Biochemist: The target is small ribosomal subunit protein bS6 from Dictyoglomus turgidum: MRKYEIMCLISPELSEEDFKTLYEGIQQDIQNLGGEVQNVDVWGKRTLAYPVKKFTEGYYVVMNFLFPQTQLPEFERRLKLREKLLRYMITLLEKEE

The starting binder is an antibody Fv, numbered sequentially along each chain: VH: QVQLQQSGPRLVRPSQTLSLTCAISGDSDSNRINFGSWIRQSPSRGLEWLGRTQLGGGSRNDYAVSVKSRITVNPDTSRNQFTLQLNSVTPEDTALYYCARGPLLFSSFSIPFEYWGQGTLVTVSS VL: QSALTQPASVSGSPGQSITISCTGTSSDIGGYDGVSWYQQHPDKAPKVLLYEVSKRPSGVSSRFSGSKSGNTASLTISGLQAEDQADYHCSSSRGLPYQVFGGGTKLTVL

Folding the sequences together gives this model.
């Protein structure tokens, strides 16, 4: 198990309820693949400095989680199927505190 | 026009806490996510990012591994400021300290340092 | 030690073009587009020249351009001028919570 962080930019077309459903679905995928979500930081809807896929706004959410490295390809496969997940970045965090 | 003004003592004794303040003026309200960072510069190590704090809209902090056990960076939203506290300093902490502010860019997941303070040379010596 | 390698110094004559390299790894330069460049005159704070490899903030001359190939980012200054004499720093993220800087490059205009 290693520590990871995912930052998500999610389509502003979603209602706040649908935004929450989407990032909770990502949390469920983390858990179903043997991980554990440690923190969810919801930054909300924000103006983008530059357009992403023609949008000038987007929802931000950041999650810190423990995850088996061998499952990363499957996790990313599931993430890429989420049409309203515009961009994401997964960063391996160092194990030292 | 956004300006960052630093303040704090320039001489700190070993084992004490180095404390600096960065005041932001000229800021227009925007729905962007901004971070305030502290960066120090010395001839032996060049520029070294120390840590950052989210400025409004959240409470995220990130710290460099090299100082994580000793550093605190806090926002002060009511005064439009953010602070550095570095505990248990040694002469190796002698450096020119800068504050900087920049937006989170989602296209690259990066925080370029858009605005910088004037710098404060801090000497750690008995 | 710094994860990003820059030449310690470069020089050029007025009107020429020069290029400053910033070499890292796939985990900082090759895999990420969060590369920034900063200009620093003596006794002054750094000033951002480029972000996201090649983008210029408002007010930065088009003489400054950037690119990336493999694990090397490059800053090019065309039409070199005396006031370009300064130190130049690259930086990149190693993911969101971390920043790294290059060692800096002193540009001398002859």
């Amino acid at each position: 198990m290693r520590k990871y962080e995912i930052m998500c930019l999610i389509s502003p077309e979603l209602s706040e309820e649908d935004f929450k459903t989407l990032y909770e679905g990502i949390q469920q995928d983390i858990q179903n693949l043997g991980g554990e979500v440690q923190n969810v930081d919801v930054w909300g809807k924000r103006t983008l400095a530059y357009p992403v896929k023609k949008f000038t706004e987007g929802y931000y959410v950041v999650m810190n989680f423990l995850f088996p490295q061998t499952q990363l390809p499957e996790f990313e496969r599931r993430l890429k199927l989420r049409e309203k997940l515009l961009r994401y970045m997964i960063t391996l965090l160092e194990k030292e505190e | 026009q956004v300006q960052l003004q630093q303040s704090g003592p320039r001489l700190v004794r070993p084992s004490q806490t180095l404390s600096l303040t960065c005041a932001i003026s000229g800021d227009s309200d925007s729905n962007r996510i901004n971070f305030g960072s502290w960066i120090r510069q010395s001839p032996s190590r060049g520029l070294e990012w120390l840590g950052r704090t989210q400025l409004g809209g959240g409470s995220r902090n990130d710290y460099a591994v090299s100082v994580k056990s000793r550093i605190t960076v806090n926002p002060d939203t009511s005064r439009n400021q953010f602070t550095l506290q570095l505990n248990s300093v040694t002469p190796e902490d002698t450096a020119l300290y800068y504050c900087a502010r920049g937006p989170l860019l989602f296209s690259s997941f990066s925080i370029p340092f858009e605005y910088w303070g004037q710098g404060t040379l801090v000497t750690v010596s008995s | 030690q710094s994860a990003l390698t820059q030449p310690a110094s470069v020089s050029g004559s007025p009107g020429q073009s020069i290029t400053i390299s910033c070499t890292g790894t796939s985990s900082d330069i090759g895999g990420y587009d969060g590369v920034s460049w900063y200009q620093q005159h003596p006794d002054k704070a750094p000033k951002v020249l480029l972000y996201e490899v090649s983008k210029r903030p408002s007010g930065v001359s088009s003489r400054f351009s950037g690119s990336k190939s493999g694990n090397t980012a490059s800053l090019t200054i065309s039409g070199l001028q005396a006031e370009d004499q300064a130190d130049y720093h690259c930086s990149s993220s190693r993911g969101l919570p971390y920043q790294v800087f290059g060692g800096g490059t002193k540009l001398t205009v002859l």

How does it sit?

Structural biologist: All structures and binding effects here are computed, not measured. Heavy Leu104, Phe106 and Phe109 of CDR-H3 cover the target's strands around Met7. Heavy Ile33 lies against target Trp43, Arg46 and Tyr60, while the light chain reaches target Tyr50, Met89 and Leu93.

Biochemist: What does the first step, heavy Ile33Asp with Phe106Ile, do to affinity?

Structural biologist: Heavy Ile33 has those contacts, and heavy Phe106 touches target Met7, Cys8, Leu9 and Tyr60. Predicted affinity falls sharply. No reliable pose emerges, but adding charge and removing a ring probably suit this greasy surface poorly.

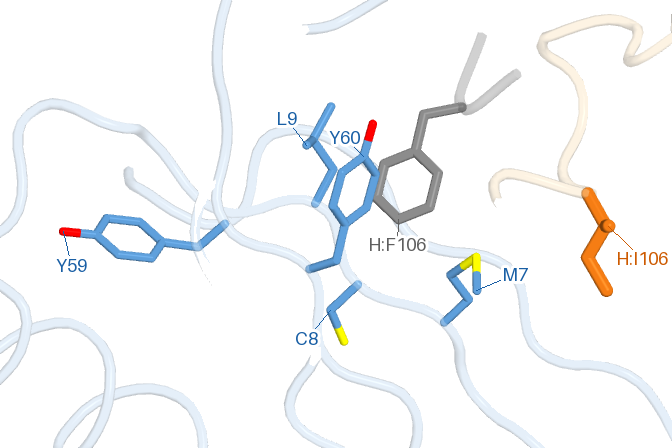
Heavy Phe106Ile laid onto the earlier pose, old side chain gray and new orange, with target Met7, Leu9 and Tyr60 in blue. Only one of the repeated predictions is pictured each time, with dashes for its possible hydrogen bonds; the description keeps to bonds found in a majority of the models.

Biochemist: Before I order heavy Phe35Met and Phe106Tyr with light Arg94Gln, do they hurt binding?

Structural biologist: Heavy Phe35 grazes target Trp43, heavy Phe106 covers the strands, and light Arg94 pairs with target Glu94. Yes, predicted binding suffers badly. Losing the salt bridge may matter, but without a trustworthy pose I can't assign blame.

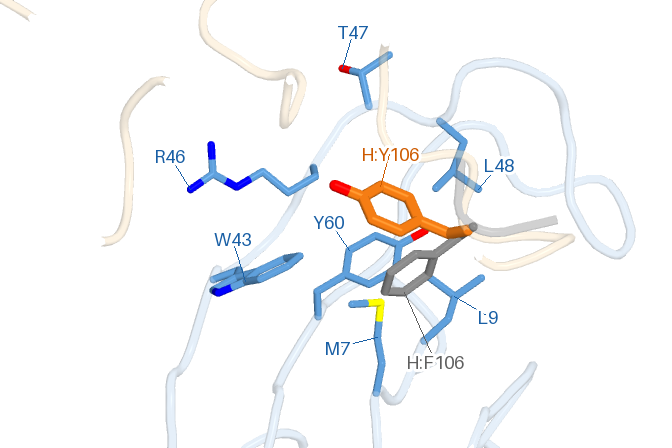
Heavy Phe106Tyr with target Met7, Leu9 and Tyr60.

Biochemist: Would heavy Arg60Leu, Leu104Tyr and Phe106His compromise the hold?

Structural biologist: Heavy Arg60 forms a salt bridge with target Glu5, and the other two share target Met7. Yes, the modelled hold is far weaker. The pose is uncertain; perhaps the lost charge and more polar rings both cost something.

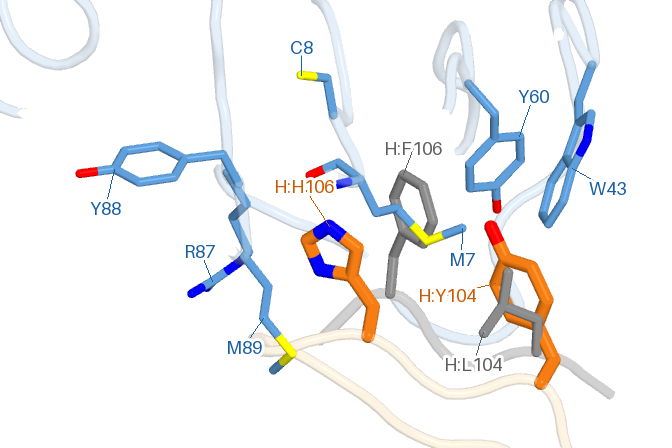
Heavy Phe106His and Leu104Tyr laid onto the earlier pose, with target Met7, Trp43 and Tyr60.

Biochemist: True or false: heavy Gly57Glu with Phe109Tyr would favor binding.

Structural biologist: Heavy Gly57's backbone hydrogen-bonds to target Arg46, and heavy Phe109 rests on target Met7, Arg87, Tyr88 and Met89. False; predicted binding weakens. No dependable pose shows why, though either larger side chain might crowd its site.

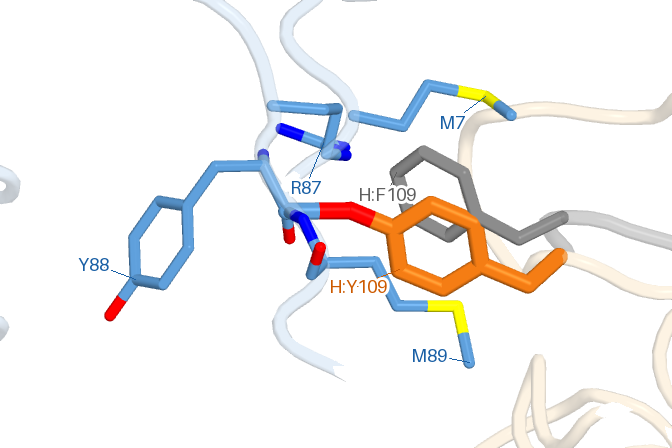
Heavy Phe109Tyr with target Met7, Arg87, Tyr88 and Met89.

Biochemist: What is the expected outcome of heavy Gln54Met?

Structural biologist: This CDR-H2 glutamine only brushes target Trp43. Predicted binding improves greatly, making this the working design. Methionine packs against the tryptophan, whose ring probably prefers a flexible nonpolar neighbor to an amide. Heavy Phe106 also trades target Met7 for Val52.

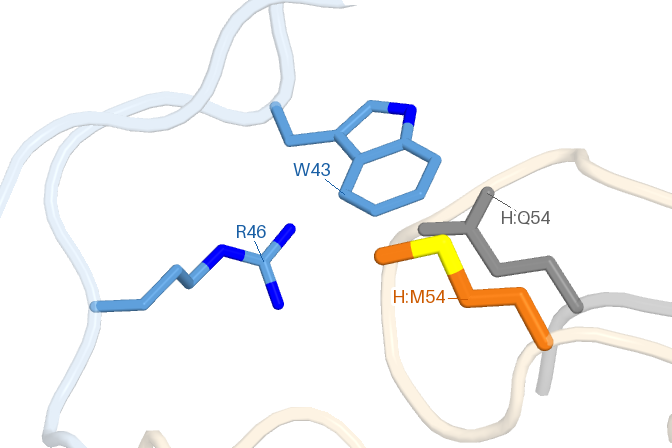
Heavy Gln54Met with target Trp43 and Arg46.

Biochemist: Should heavy Phe106Tyr, Ser107Gln and Pro112Ile go into affinity maturation?

Structural biologist: Heavy Phe106 now touches target Leu9, Leu48 and Val52, heavy Ser107's backbone bonds to target Arg87, and heavy Pro112 has no lasting contact. Yes; predicted binding improves, and all three carry forward. The tyrosine reaches target Pro51 and hydrogen-bonds to the backbone of target Val52, while heavy Ile112 and Glu114 engage target Tyr50. A fuller grip on that loop plausibly explains the joint gain.

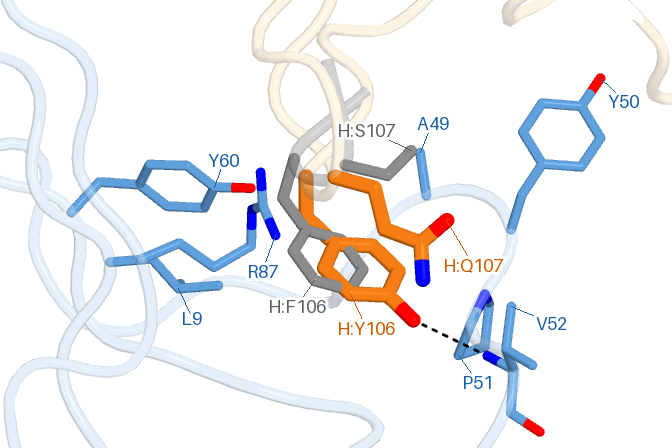
Heavy Phe106Tyr and Ser107Gln with target Pro51, Val52 and Arg87.

Biochemist: What do heavy Arg32Tyr, Met54Leu and Tyr106Phe do to affinity?

Structural biologist: Heavy Arg32 touches target Thr47 and Ala49; the other two hold target Trp43 and Val52. Predicted affinity drops. The new tyrosine and leucine keep their predecessors' partners, but phenylalanine loses the bond to target Val52, so I suspect the missing hydroxyl.

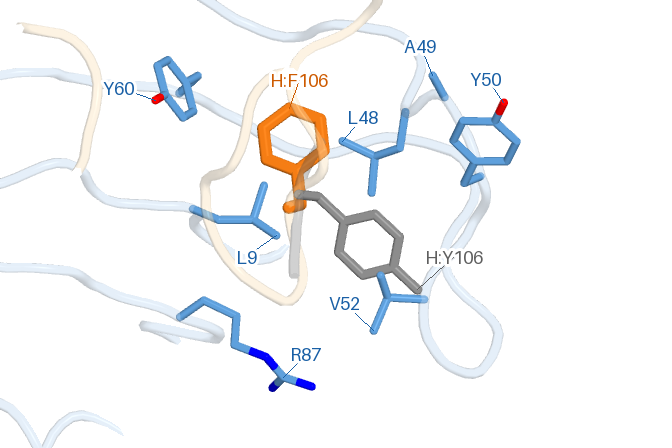
Heavy Tyr106Phe with target Leu9, Leu48, Val52 and Tyr60.

Biochemist: Before I order heavy Gln107Glu, does it hurt binding?

Structural biologist: The glutamine bonds to target Arg87 through its backbone. No, the prediction is essentially neutral, and the working design keeps glutamine. Glutamate gains a salt bridge with that arginine, perhaps offset by the cost of shedding water.

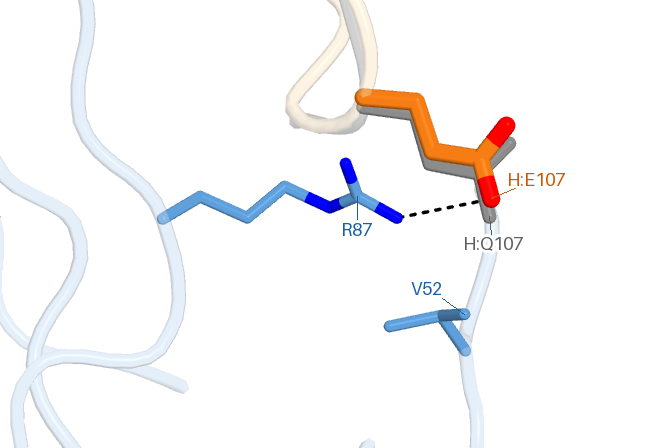
Heavy Gln107Glu with target Val52 and Arg87.

Biochemist: Would heavy Arg32Thr and Glu114Phe with light Gly95Leu compromise the hold?

Structural biologist: Heavy Arg32 touches target Thr47 and Ala49, heavy Glu114 hydrogen-bonds to target Tyr50, and light Gly95 skims target Met89 and Thr91. Yes, the modelled hold loosens. Light Leu95 reaches target Met7, but target Tyr50 loses contact with heavy positions 112 and 114 and light Tyr51, which probably outweighs that.

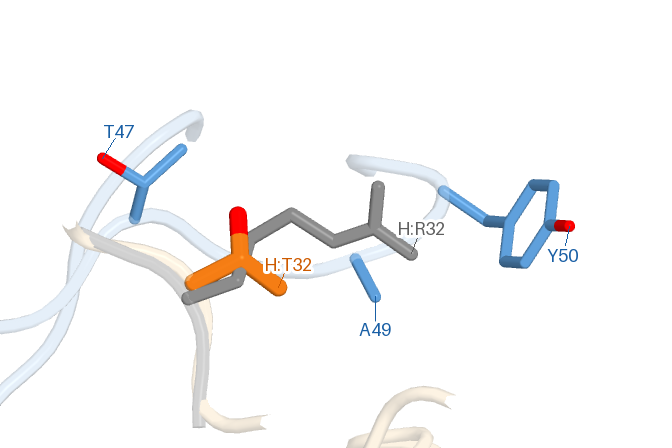
Heavy Arg32Thr with target Thr47, Ala49 and Tyr50.

Biochemist: True or false: heavy Leu104Ile and Phe109Val with light Tyr51Trp would favor binding.

Structural biologist: Heavy Leu104 touches target Met7 and Tyr60, heavy Phe109 spans the strands, and light Tyr51 meets target Tyr50. False; predicted binding is far weaker. The isoleucine and tryptophan retain those partners, but valine gives up target Leu9, Tyr60, Arg87 and Tyr88. It is probably too small, though this step doesn't isolate it.

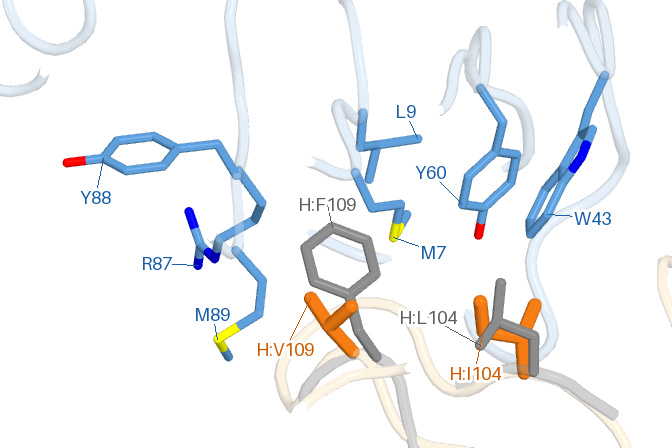
Heavy Phe109Val and Leu104Ile with target Met7, Tyr60 and Met89.

Biochemist: What should I expect from heavy Gly58Asn with light Pro97Arg?

Structural biologist: Both old residues make only glancing contact, the glycine with target Arg46, the proline with target Glu5 and Leu93. Predicted binding improves, and both edits join the working design. Asparagine hydrogen-bonds to the target's Asp41, Arg46 and Val42 backbone, and leans on its Trp43. An amide, both donor and acceptor, seems suited to this polar patch, though light Arg97 resting on target Leu93 may contribute.

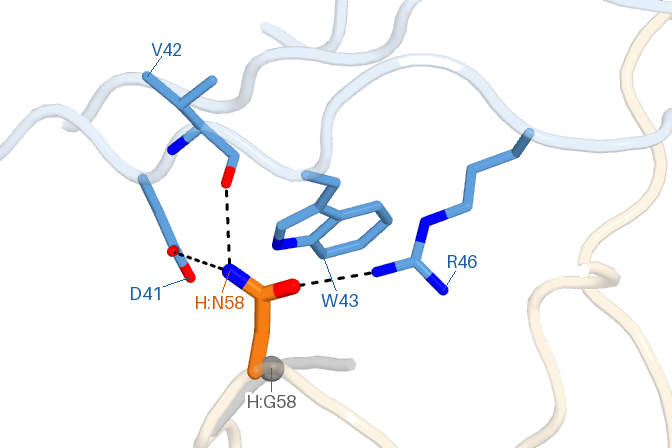
Heavy Gly58Asn with target Asp41, Val42, Trp43 and Arg46.

Biochemist: Should heavy Ile33Trp, Asn58Asp and Glu114Val go into affinity maturation?

Structural biologist: Heavy Ile33 sits against target Trp43, Arg46 and Tyr60, heavy Asn58 holds that polar patch, and heavy Glu114 bonds to target Tyr50. No; predicted binding deteriorates greatly. All three positions lose nearly all contact. Tryptophan may be too bulky, aspartate may repel target Asp41, and valine's side chain cannot hydrogen-bond.

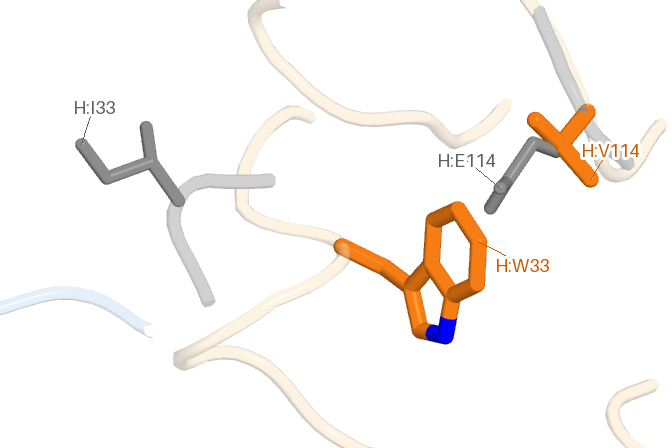
Heavy Ile33Trp and Glu114Val, with the old binder laid onto the variant's pose.

Biochemist: What do heavy Gly56Trp, Asn58Leu and Tyr106Arg do to affinity?

Structural biologist: Heavy Gly56 grazes target Arg46, heavy Asn58 bonds to it, and heavy Tyr106 nestles among target Leu9, Leu48, Pro51 and Phe55. Predicted affinity plunges. The binder sits differently: tryptophan meets target Arg87 and Tyr88, leucine meets target Tyr60, and arginine pairs with target Glu76 near the like-charged Lys80. The original nonpolar site probably disfavors arginine, but the changed pose obscures individual effects.

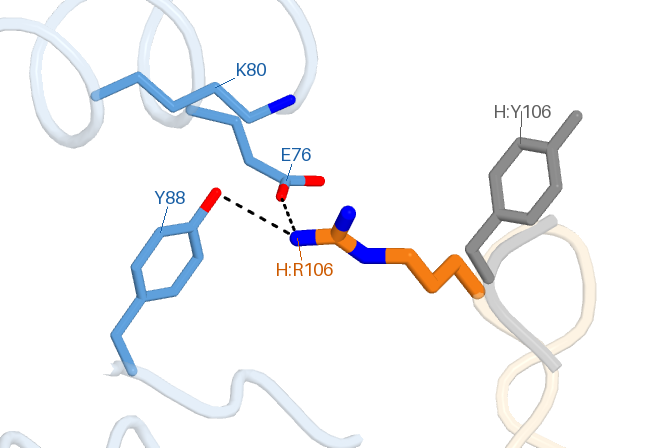
Heavy Tyr106Arg with target Glu76, Lys80 and Tyr88, the old binder laid onto the variant's pose.

Biochemist: Before I order heavy Leu104Tyr and Leu105Ile, do they hurt binding?

Structural biologist: The first leucine touches target Met7 and Tyr60, the second target Tyr50. Yes, predicted binding suffers severely. Those contacts survive, but heavy Tyr106 loses target Pro51 and Val52, and heavy Asn58 loses its bond to target Arg46. Added bulk or branching may displace the neighbors.

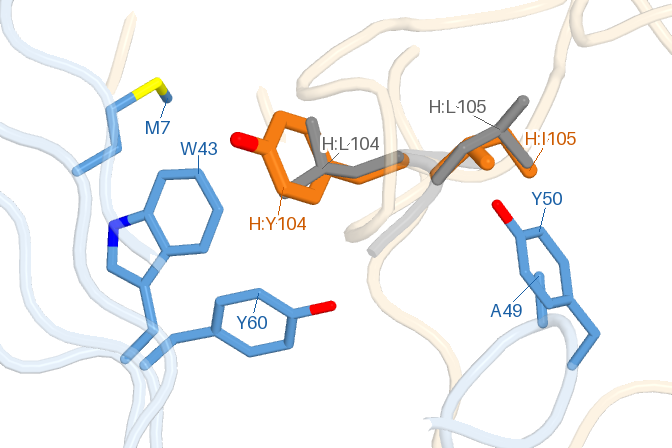
Heavy Leu104Tyr and Leu105Ile with target Met7, Trp43, Tyr50 and Tyr60.

Biochemist: Would heavy Gln107Glu and Glu114Tyr with light Tyr51Phe compromise the hold?

Structural biologist: Heavy Gln107 lies against target Arg87; the other two engage target Tyr50. Yes, the modelled hold weakens. Heavy Glu107 forms its salt bridge and light Phe51 keeps its packing, but heavy Tyr114 finds no stable partner and heavy Tyr106 loses its bond to target Val52. Since heavy Gln107Glu alone looks neutral, the other edits are likelier causes.

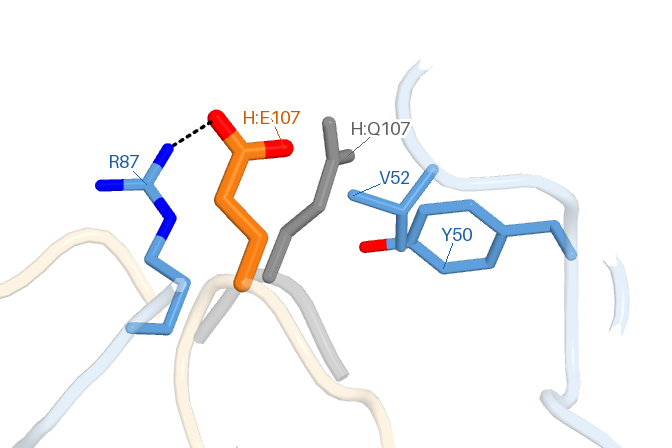
Heavy Gln107Glu with target Tyr50, Val52 and Arg87.

Biochemist: Which design comes out best?

Structural biologist: The one carrying heavy Gln54Met, Gly58Asn, Phe106Tyr, Ser107Gln and Pro112Ile with light Pro97Arg. It has a confidently modelled interface and is predicted to bind far better than the start: VH: QVQLQQSGPRLVRPSQTLSLTCAISGDSDSNRINFGSWIRQSPSRGLEWLGRTMLGGNSRNDYAVSVKSRITVNPDTSRNQFTLQLNSVTPEDTALYYCARGPLLYQSFSIIFEYWGQGTLVTVSS VL: QSALTQPASVSGSPGQSITISCTGTSSDIGGYDGVSWYQQHPDKAPKVLLYEVSKRPSGVSSRFSGSKSGNTASLTISGLQAEDQADYHCSSSRGLRYQVFGGGTKLTVL

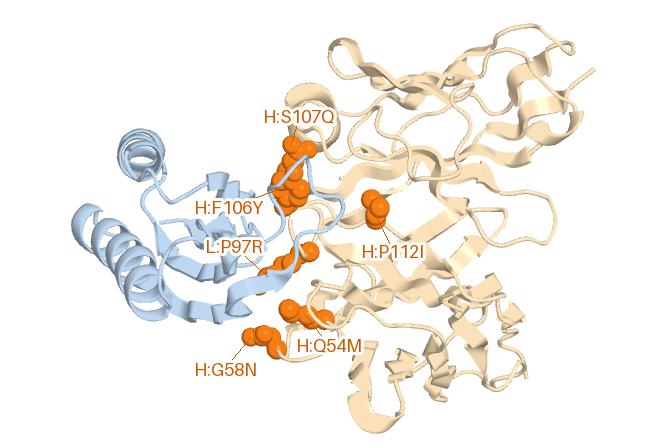
The whole final complex, target pale blue and binder pale orange, with side chains that differ from the start as orange spheres.

Biochemist: So what does this target want from a binder?

Structural biologist: The predictions favor nonpolar cover on its strands from heavy Ile33, Leu104 and Phe109, plus heavy Met54 against target Trp43, the only gain traced to a single edit. They favor gripping the target's loop around Tyr50 with an aromatic hydrogen-bonder, heavy Tyr106, supported by nonpolar heavy Ile112 and the carboxylate of heavy Glu114. Near target Asp41 and Arg46, they prefer a neutral amide, heavy Asn58.

Judging from combined edits, they disfavor charge or great bulk at heavy 33, tyrosine at heavy 104, a small side chain at heavy 109, and aromatic or nonpolar replacements at heavy 114. An extra salt bridge to target Arg87 brings no predicted benefit.